# Side-chain swaps in a nanobody against HPr

The target is the bacterial phosphocarrier protein HPr: MAENIKDIEVEIKNADGLHMRPAMQFVDIASKYDSGITVSNGESTVDAKSIMQVTMLAATCGTRLQIHIEGEDAEDAAEDLRQLVEDKMFDEPAGAPSGDDGRNN

The starting nanobody, numbered sequentially along its chain, is: EVQLVESGGGLVQPGGSLTLSCAASGSISRFDAMAWYRQAPGKKRELVAGIDSDGTMKYMDSVKGRFTISRDNAKNSVYLQMNSLRAEDTAVYYCAAYRRTRDGIYDYWGQGTLVTVSS

Backbone model:
């Protein structure tokens, strides 16, 4: 059977970025799934199921993360993680958009 | 409520060593993670080292091999041993602790202790 691999890119949108509390929420969701999950900030790649490793990414608002998910439940894991990061924004206030010159006044 | 009190900061010469301590007012066995952060003037606060309840440790790249985090549950304390100190390590160092509950994630912070590395 072919490997079930899902690669997604998410953007950190909450103002305070990926500090310990969001990192723990990320790990909570990742740990619900049997898939192997790794996350990269372009410089380091970490195990998404380790609180300390996720926190050490030090991702700020606007940072893009690459999430690699490999396993039978990879699609469900990817959707849950995308929703946490981009839709729910870790249940924290949004940061300022990096460019705000798209608004019409 | 949990209180965290850092100590051990001070003035030290480059190449020197310093041990920071973080004493908690209650049991630290309840925390899912504890960490040291630092903030230099005009810079963002950054995670220096962390330790989770499994004992897994992570360090920022610039301190690997020089700093060691440890915890002592019997003393309700977390430590940061800092060796081979450099001028760029000058900062206020903060202890943080994190607990997951069914109602959410709670974080606790100390007031900070100043480390100055200068000739």
């Amino acid at each position: 059977m072919a490997e079930n691999i899902k690669d997604i890119e998410v953007e950190i949108k909450n103002a305070d970025g990926l500090h310990m509390r969001p990192a723990m929420q990320f790990v909570d969701i990742a740990s619900k799934y049997d898939s192997g999950i790794t996350v990269s900030n372009g410089e380091s790649t970490v195990d998404a199921k380790s609180i300390m490793q996720v926190t050490m990414l030090a991702a700020t608002c606007g940072t893009r993360l690459q999430i690699h998910i490999e396993g039978e439940d990879a699609e469900d894991a990817a959707e849950d993680l995308r929703q946490l990061v981009e839709d729910k924004m870790f249940d924290e206030p949004a940061g300022a958009p990096s460019g705000d010159d798209g608004r019409n006044n | 409520e949990v209180q965290l009190v850092e100590s051990g900061g001070g003035l030290v010469q480059p190449g020197g060593s310093l041990t920071l301590s973080c004493a908690a007012s209650g049991s630290i066995s309840r925390f899912d993670a504890m960490a040291w952060y630092r903030q230099a003037p005009g810079k963002k606060r950054e995670l220096v080292a962390g330790i989770d309840s499994d004992g897994t440790m992570k360090y920022m790249d610039s301190v690997k091999g020089r700093f060691t985090i440890s915890r002592d549950n019997a003393k309700n304390s977390v430590y940061l041993q800092m060796n081979s100190l450099r001028a760029e390590d000058t900062a206020v160092y903060y202890c943080a602790a994190y607990r997951r509950t069914r109602d959410g994630i709670y974080d606790y912070w100390g007031q900070g202790t100043l480390v100055t590395v200068s000739s």

All structures and binding effects here are computed and would need experiments to confirm them.

## Round 1: A33->V

The binder's A33, in CDR1, rests against target M20. Does A33->V gain or lose affinity?

Prediction: It gains affinity and becomes the baseline. Valine keeps target M20 and also reaches I51 and M52, so its extra methyl groups probably fill a hydrophobic gap.

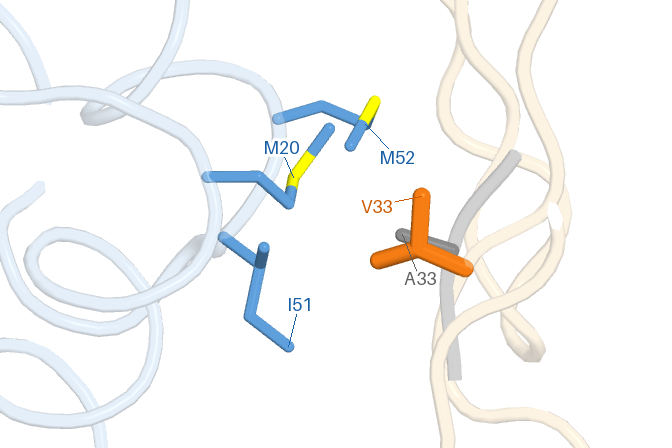
A33->V with the old side chain gray, the new one orange, and target M20, I51 and M52 blue. Dashes in these pictures mark polar contacts in a single prediction; some don't hold up in repeat predictions, and the text doesn't count them.

## Round 2: A35->Y and K58->Q

The binder's A35, in CDR1, has no steady target contact, while K58, in CDR2, lies against target M52 and M56. Is binding preserved with A35->Y and K58->Q?

Prediction: No, it is reduced, and the baseline stays. The complex cannot be modelled reliably, so contacts cannot explain the loss.

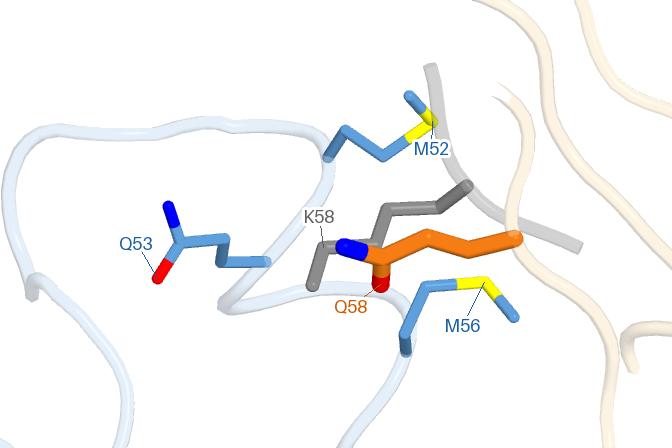
K58->Q beside target M52, Q53 and M56.

## Round 3: K58->R and Y106->V

The binder's K58 touches target M52 and M56, while its Y106, in CDR3, makes no lasting contact. Do K58->R and Y106->V give tighter, looser or the same binding?

Prediction: Tighter, and both swaps enter the baseline. R58 meets the same methionines, V106 still makes no lasting contact, and binder V33 picks up target M24. Arginine's broader end may cover the methionines better, but neither swap can be credited alone.

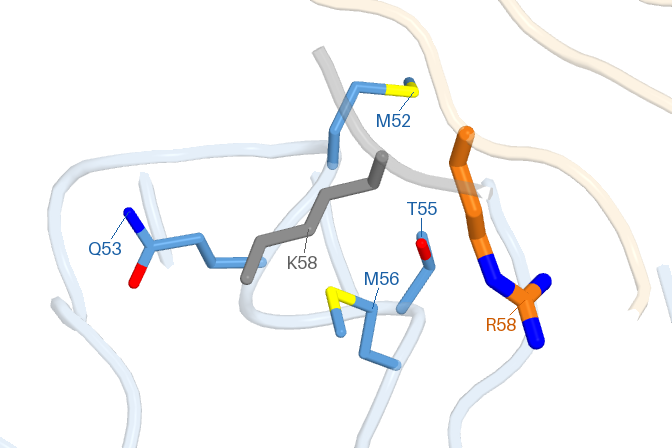
K58->R beside target M52, Q53, T55 and M56.

## Round 4: R58->K and R100->K

The binder's R58 touches target M52 and M56. Its R100, in CDR3, lies along target M24 and forms a salt bridge with D28. What would R58->K and R100->K do to binding?

Prediction: It would probably weaken, so both arginines stay. The binder shifts, and K58 moves to target T55, hydrogen bonding to its backbone. K100 touches target D28 without the salt bridge, and both it and V33 lose target M24. Since the charges are conserved, lost methionine packing is a plausible cause.

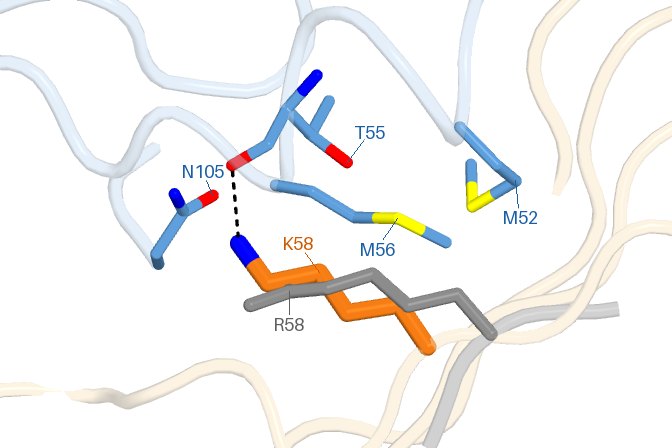
R58->K beside target M52, T55 and M56.

## Round 5: T56->R and I105->L

The binder's T56, in CDR2, meets target M52, and its I105, in CDR3, meets target R21 and M24. Do T56->R and I105->L gain or lose affinity?

Prediction: They lose a great deal and are dropped. R56 only grazes target D47, S50 and M52. L105 keeps the old contacts and adds target Q25, while framework L47 gains target T55. Poorer packing at binder position 56 may be responsible, though leucine's different shape could also matter.

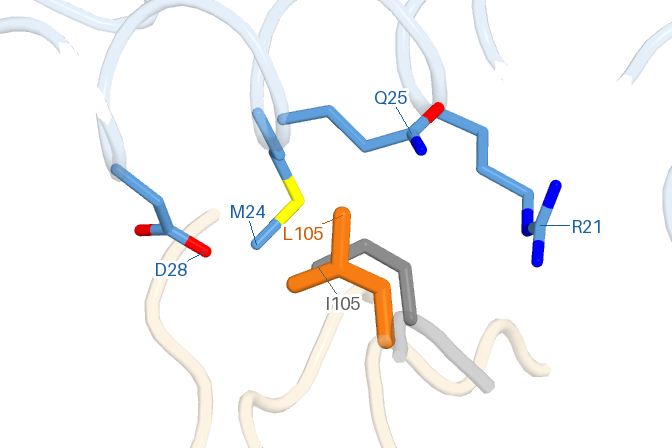
I105->L beside target R21, M24, Q25 and D28.

## Round 6: G50->L and T56->R

In the binder's CDR2, G50 just brushes target M52, while T56 sits against it. Is binding preserved with G50->L and T56->R?

Prediction: No, it is greatly reduced, and neither swap is kept. L50 reaches target M20, M52 and T55, and R56 touches M52, but binder V33 loses that methionine. Leucine may crowd the valine, although T56->R, shared with the previous round, is also suspect.

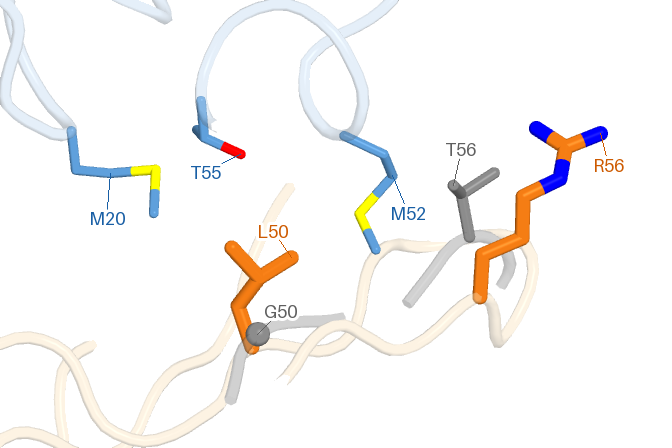
G50->L and T56->R beside target M20, M52 and T55.

## Round 7: Y98->A

The binder's Y98, in CDR3, lies against target M20 and M24. Is binding tighter, looser or the same with Y98->A?

Prediction: Much looser, so tyrosine stays. No dependable bound arrangement emerges. Aromatic rings pair well with methionine, and removing this one likely takes away a central support.

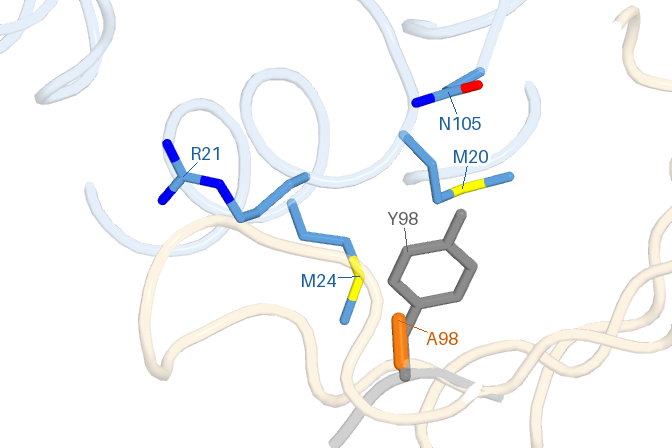
Y98->A, overlaid on the baseline's pose, beside target M20, R21 and M24.

## Round 8: G50->F

The binder's G50 makes only glancing contact with target M52. Suppose G50->F were introduced: what would happen to binding?

Prediction: It would probably weaken sharply, so glycine stays. Phenylalanine reaches target M20, I51 and M52, but the binder shifts. Its V33 loses target I51 and M52, and its R58 loses target M56. The ring seems to compete for a surface that valine already fits, so new hydrophobic contacts come at the expense of old ones.

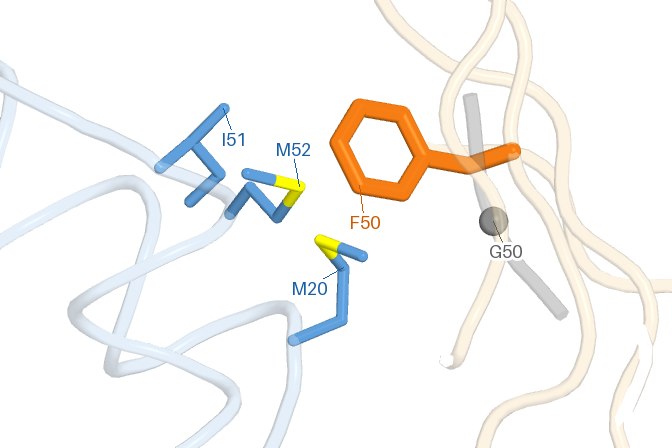
G50->F beside target M20, I51 and M52.

## Round 9: Y98->L and R100->S

The binder's Y98 covers target M20 and M24, and its R100 touches target M24 and pairs with D28. Do Y98->L and R100->S gain or lose affinity?

Prediction: They lose heavily, and the baseline holds. The binder cannot be placed with confidence. Leucine may be a poor substitute for a flat ring, and serine cannot form the salt bridge.

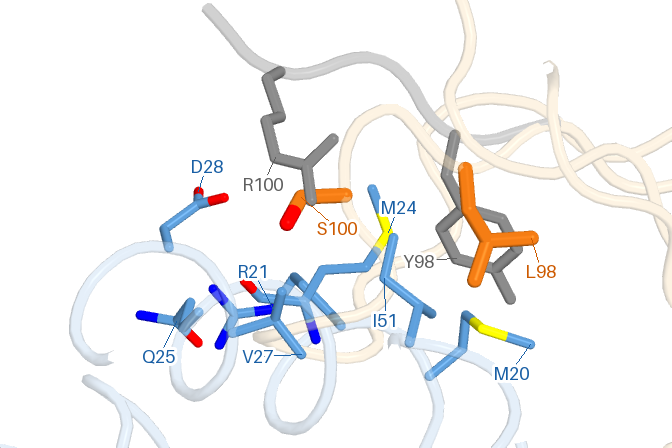
Y98->L and R100->S, overlaid on the baseline's pose, beside target M20, M24 and D28.

## Round 10: R58->V and R100->E

The binder's R58 rests on target M52 and M56, while its R100 meets target M24 and offsets the charge of D28. Is binding preserved with R58->V and R100->E?

Prediction: No, it falls steeply, and both swaps are discarded. V58 keeps the methionine contacts, but E100 puts a negative charge near target D28. Trading attraction for repulsion is the likelier cause.

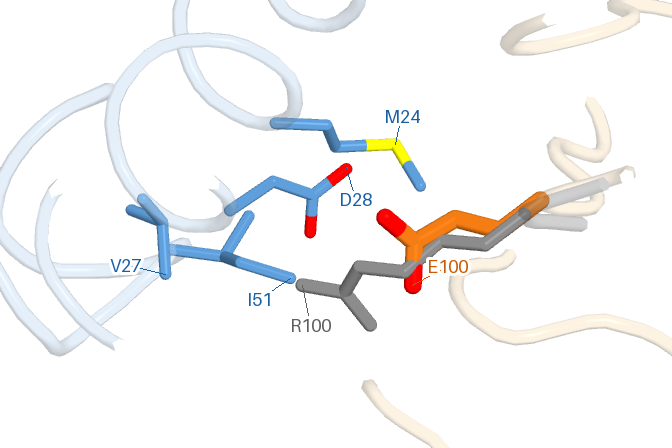
R100->E beside target M24, V27, D28 and I51.

## Round 11: Y98->P and R100->N

The binder's Y98 and R100 share target M24, with the ring also on M20 and the arginine bridging to D28. What is the verdict on Y98->P and R100->N: tighter, looser or the same?

Prediction: Far looser, leaving the baseline unchanged. The bound structure is uncertain. Proline removes the ring and may distort CDR3, while asparagine lacks arginine's reach and charge.

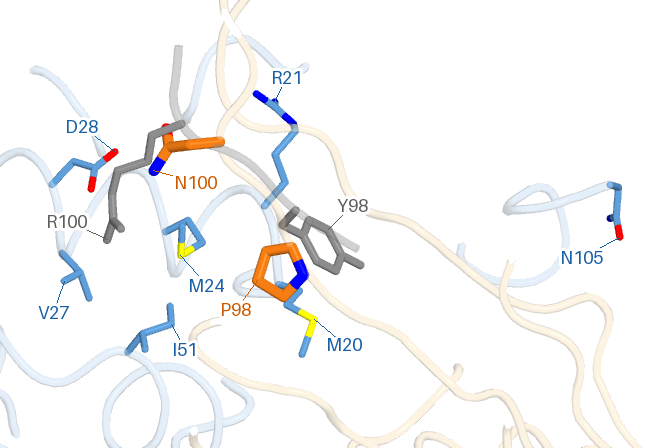
Y98->P and R100->N beside target M20, M24 and D28.

## Round 12: R58->I and R100->Y

The binder's R58 contacts target M52 and M56, and its R100 contacts target M24 and forms the salt bridge with D28. What would R58->I and R100->Y do to binding?

Prediction: It would likely improve, and this becomes the baseline. I58 keeps the methionines and adds target T55. Y100 gives up the salt bridge but lies against target M24, D28 and I51 and hydrogen bonds to the M24 backbone. Together, the added packing and hydrogen bond appear to outweigh the lost charge pair.

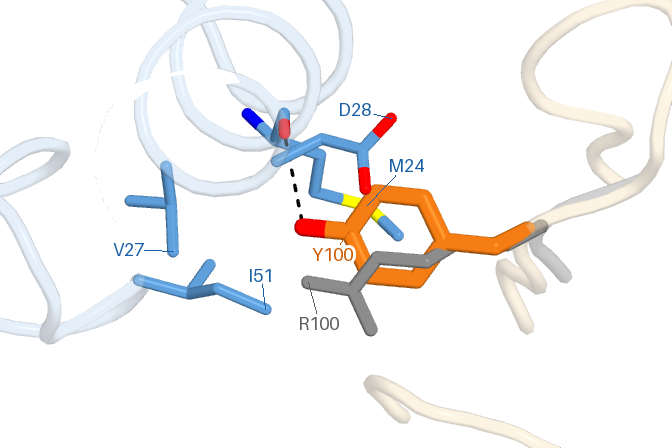
R100->Y beside target M24, V27, D28 and I51.

## Round 13: R99->L and Y100->R

In the binder's CDR3, R99 skims target M24, while Y100 hydrogen bonds to that residue's backbone and touches target D28 and I51. Do R99->L and Y100->R gain or lose affinity?

Prediction: They lose affinity and are not kept. L99 has no steady contact. R100 restores the salt bridge to target D28 but loses I51 and the hydrogen bond. This suggests tyrosine suits the site better, though R99->L may contribute.

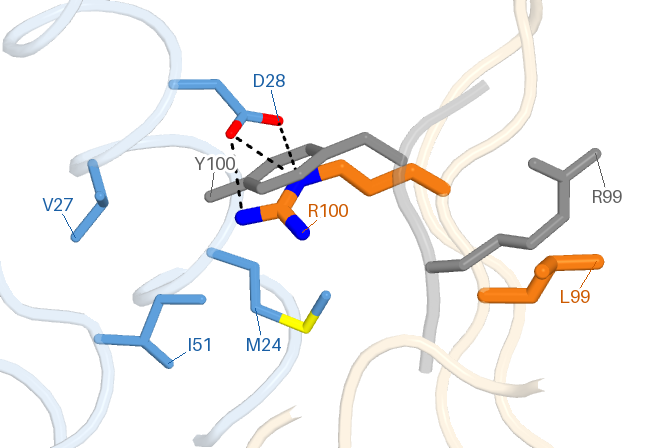
Y100->R and R99->L with target M24, V27, D28 and I51.

## Round 14: I58->R

The binder's I58 nestles against target M52, T55 and M56. Is binding preserved with I58->R?

Prediction: No, it is much reduced, so isoleucine stays. The binder shifts, and arginine meets target M52 and Q53, leaving T55 and M56. This lone swap suggests that, with Y100 present, a branched hydrophobic side chain fits this largely nonpolar patch better than a long charged one.

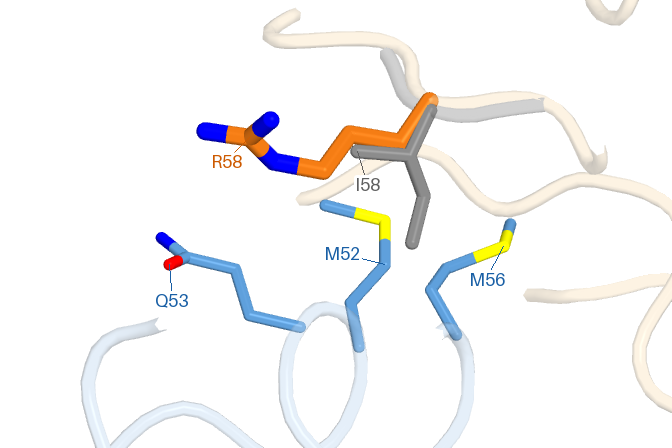
I58->R, with the old binder overlaid on the new pose, beside target M52, Q53 and M56.

## Round 15: D52->I and I105->W

The binder's D52, in CDR2, touches target M52, and its I105 touches target R21, M24 and Q25. Do D52->I and I105->W make binding tighter, looser or the same?

Prediction: Much looser, and neither is carried forward. No trustworthy model of the complex emerges. Tryptophan may be too bulky against the target helix, or losing aspartate may unsettle CDR2.

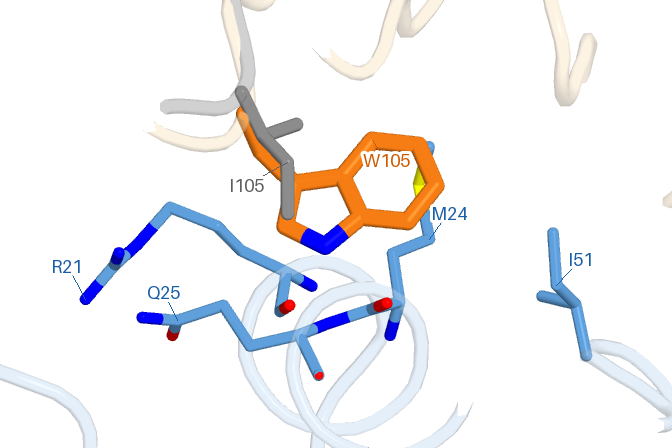
I105->W, overlaid on the baseline's pose, beside target R21, M24 and Q25.

## Round 16: V33->W and Y100->K

The binder's V33 fits among target M20, I51 and M52, and its Y100 lies against target M24, D28 and I51. Suppose V33->W and Y100->K were introduced: how would binding respond?

Prediction: It would probably weaken greatly, so the baseline stands. The new contacts cannot be assigned reliably. Tryptophan plausibly overfills valine's space, while lysine gives up tyrosine's ring packing.

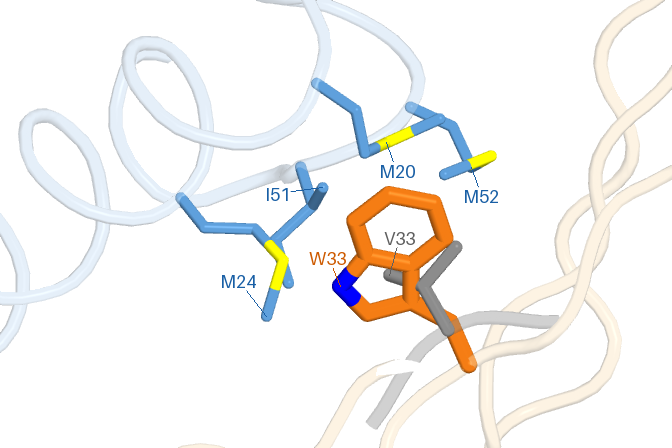
V33->W, overlaid on the baseline's pose, beside target M20, M24, I51 and M52.

## Round 17: Y100->E and I105->S

The binder's Y100 contacts target M24, D28 and I51, and its I105 contacts target R21, M24 and Q25. Do Y100->E and I105->S gain or lose affinity?

Prediction: They lose a great deal and are set aside. The binder's placement is unresolved, but glutamate could repel target D28, and serine offers little nonpolar surface to target M24.

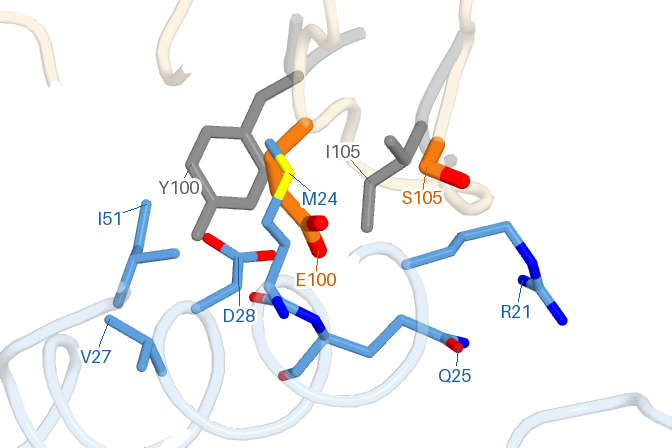
Y100->E and I105->S, overlaid on the baseline's pose, beside target R21, M24, Q25 and D28.

## Which design ranks highest?

The round 12 baseline ranks highest and is predicted to bind far better than the start. It carries A33->V, K58->I, R100->Y and Y106->V.

Its sequence is: EVQLVESGGGLVQPGGSLTLSCAASGSISRFDVMAWYRQAPGKKRELVAGIDSDGTMIYMDSVKGRFTISRDNAKNSVYLQMNSLRAEDTAVYYCAAYRYTRDGIVDYWGQGTLVTVSS

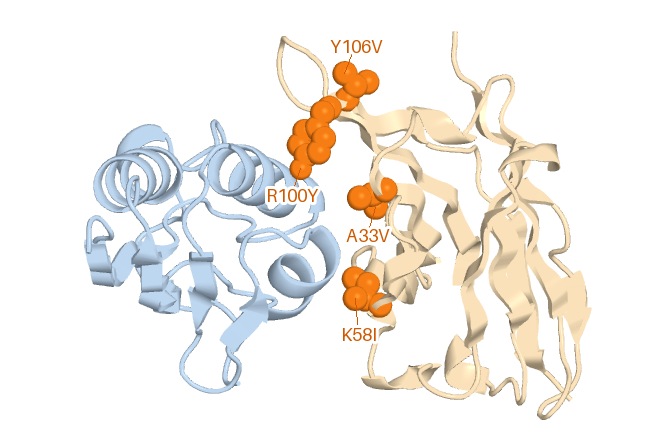
The final complex, with the target pale blue, the binder pale orange and the side chains that differ from the start as orange spheres.

## What does this target want from a binder?

The predictions favor closely fitted hydrophobic contact with the target's helical patch of M20, M24, I51, M52 and M56. On the binder, that means branched side chains of modest size at V33, I58 and I105, and aromatic rings at Y98 and Y100, the latter also hydrogen bonding to the target backbone. Single swaps support V33, I58 and Y98, whereas the case for Y100 and I105 rests on paired swaps. Binder L47, D52 and T56 complete the modelled interface.

The predictions disfavor bulk at binder position 50, loss of the ring at 98, and arginine at 58 alongside Y100. Less directly, they argue against a negative charge at 100, arginine at 56, and tryptophan at 33 or 105. A salt bridge to target D28 appears dispensable, and added bulk seems to help only where it leaves neighboring contacts in place.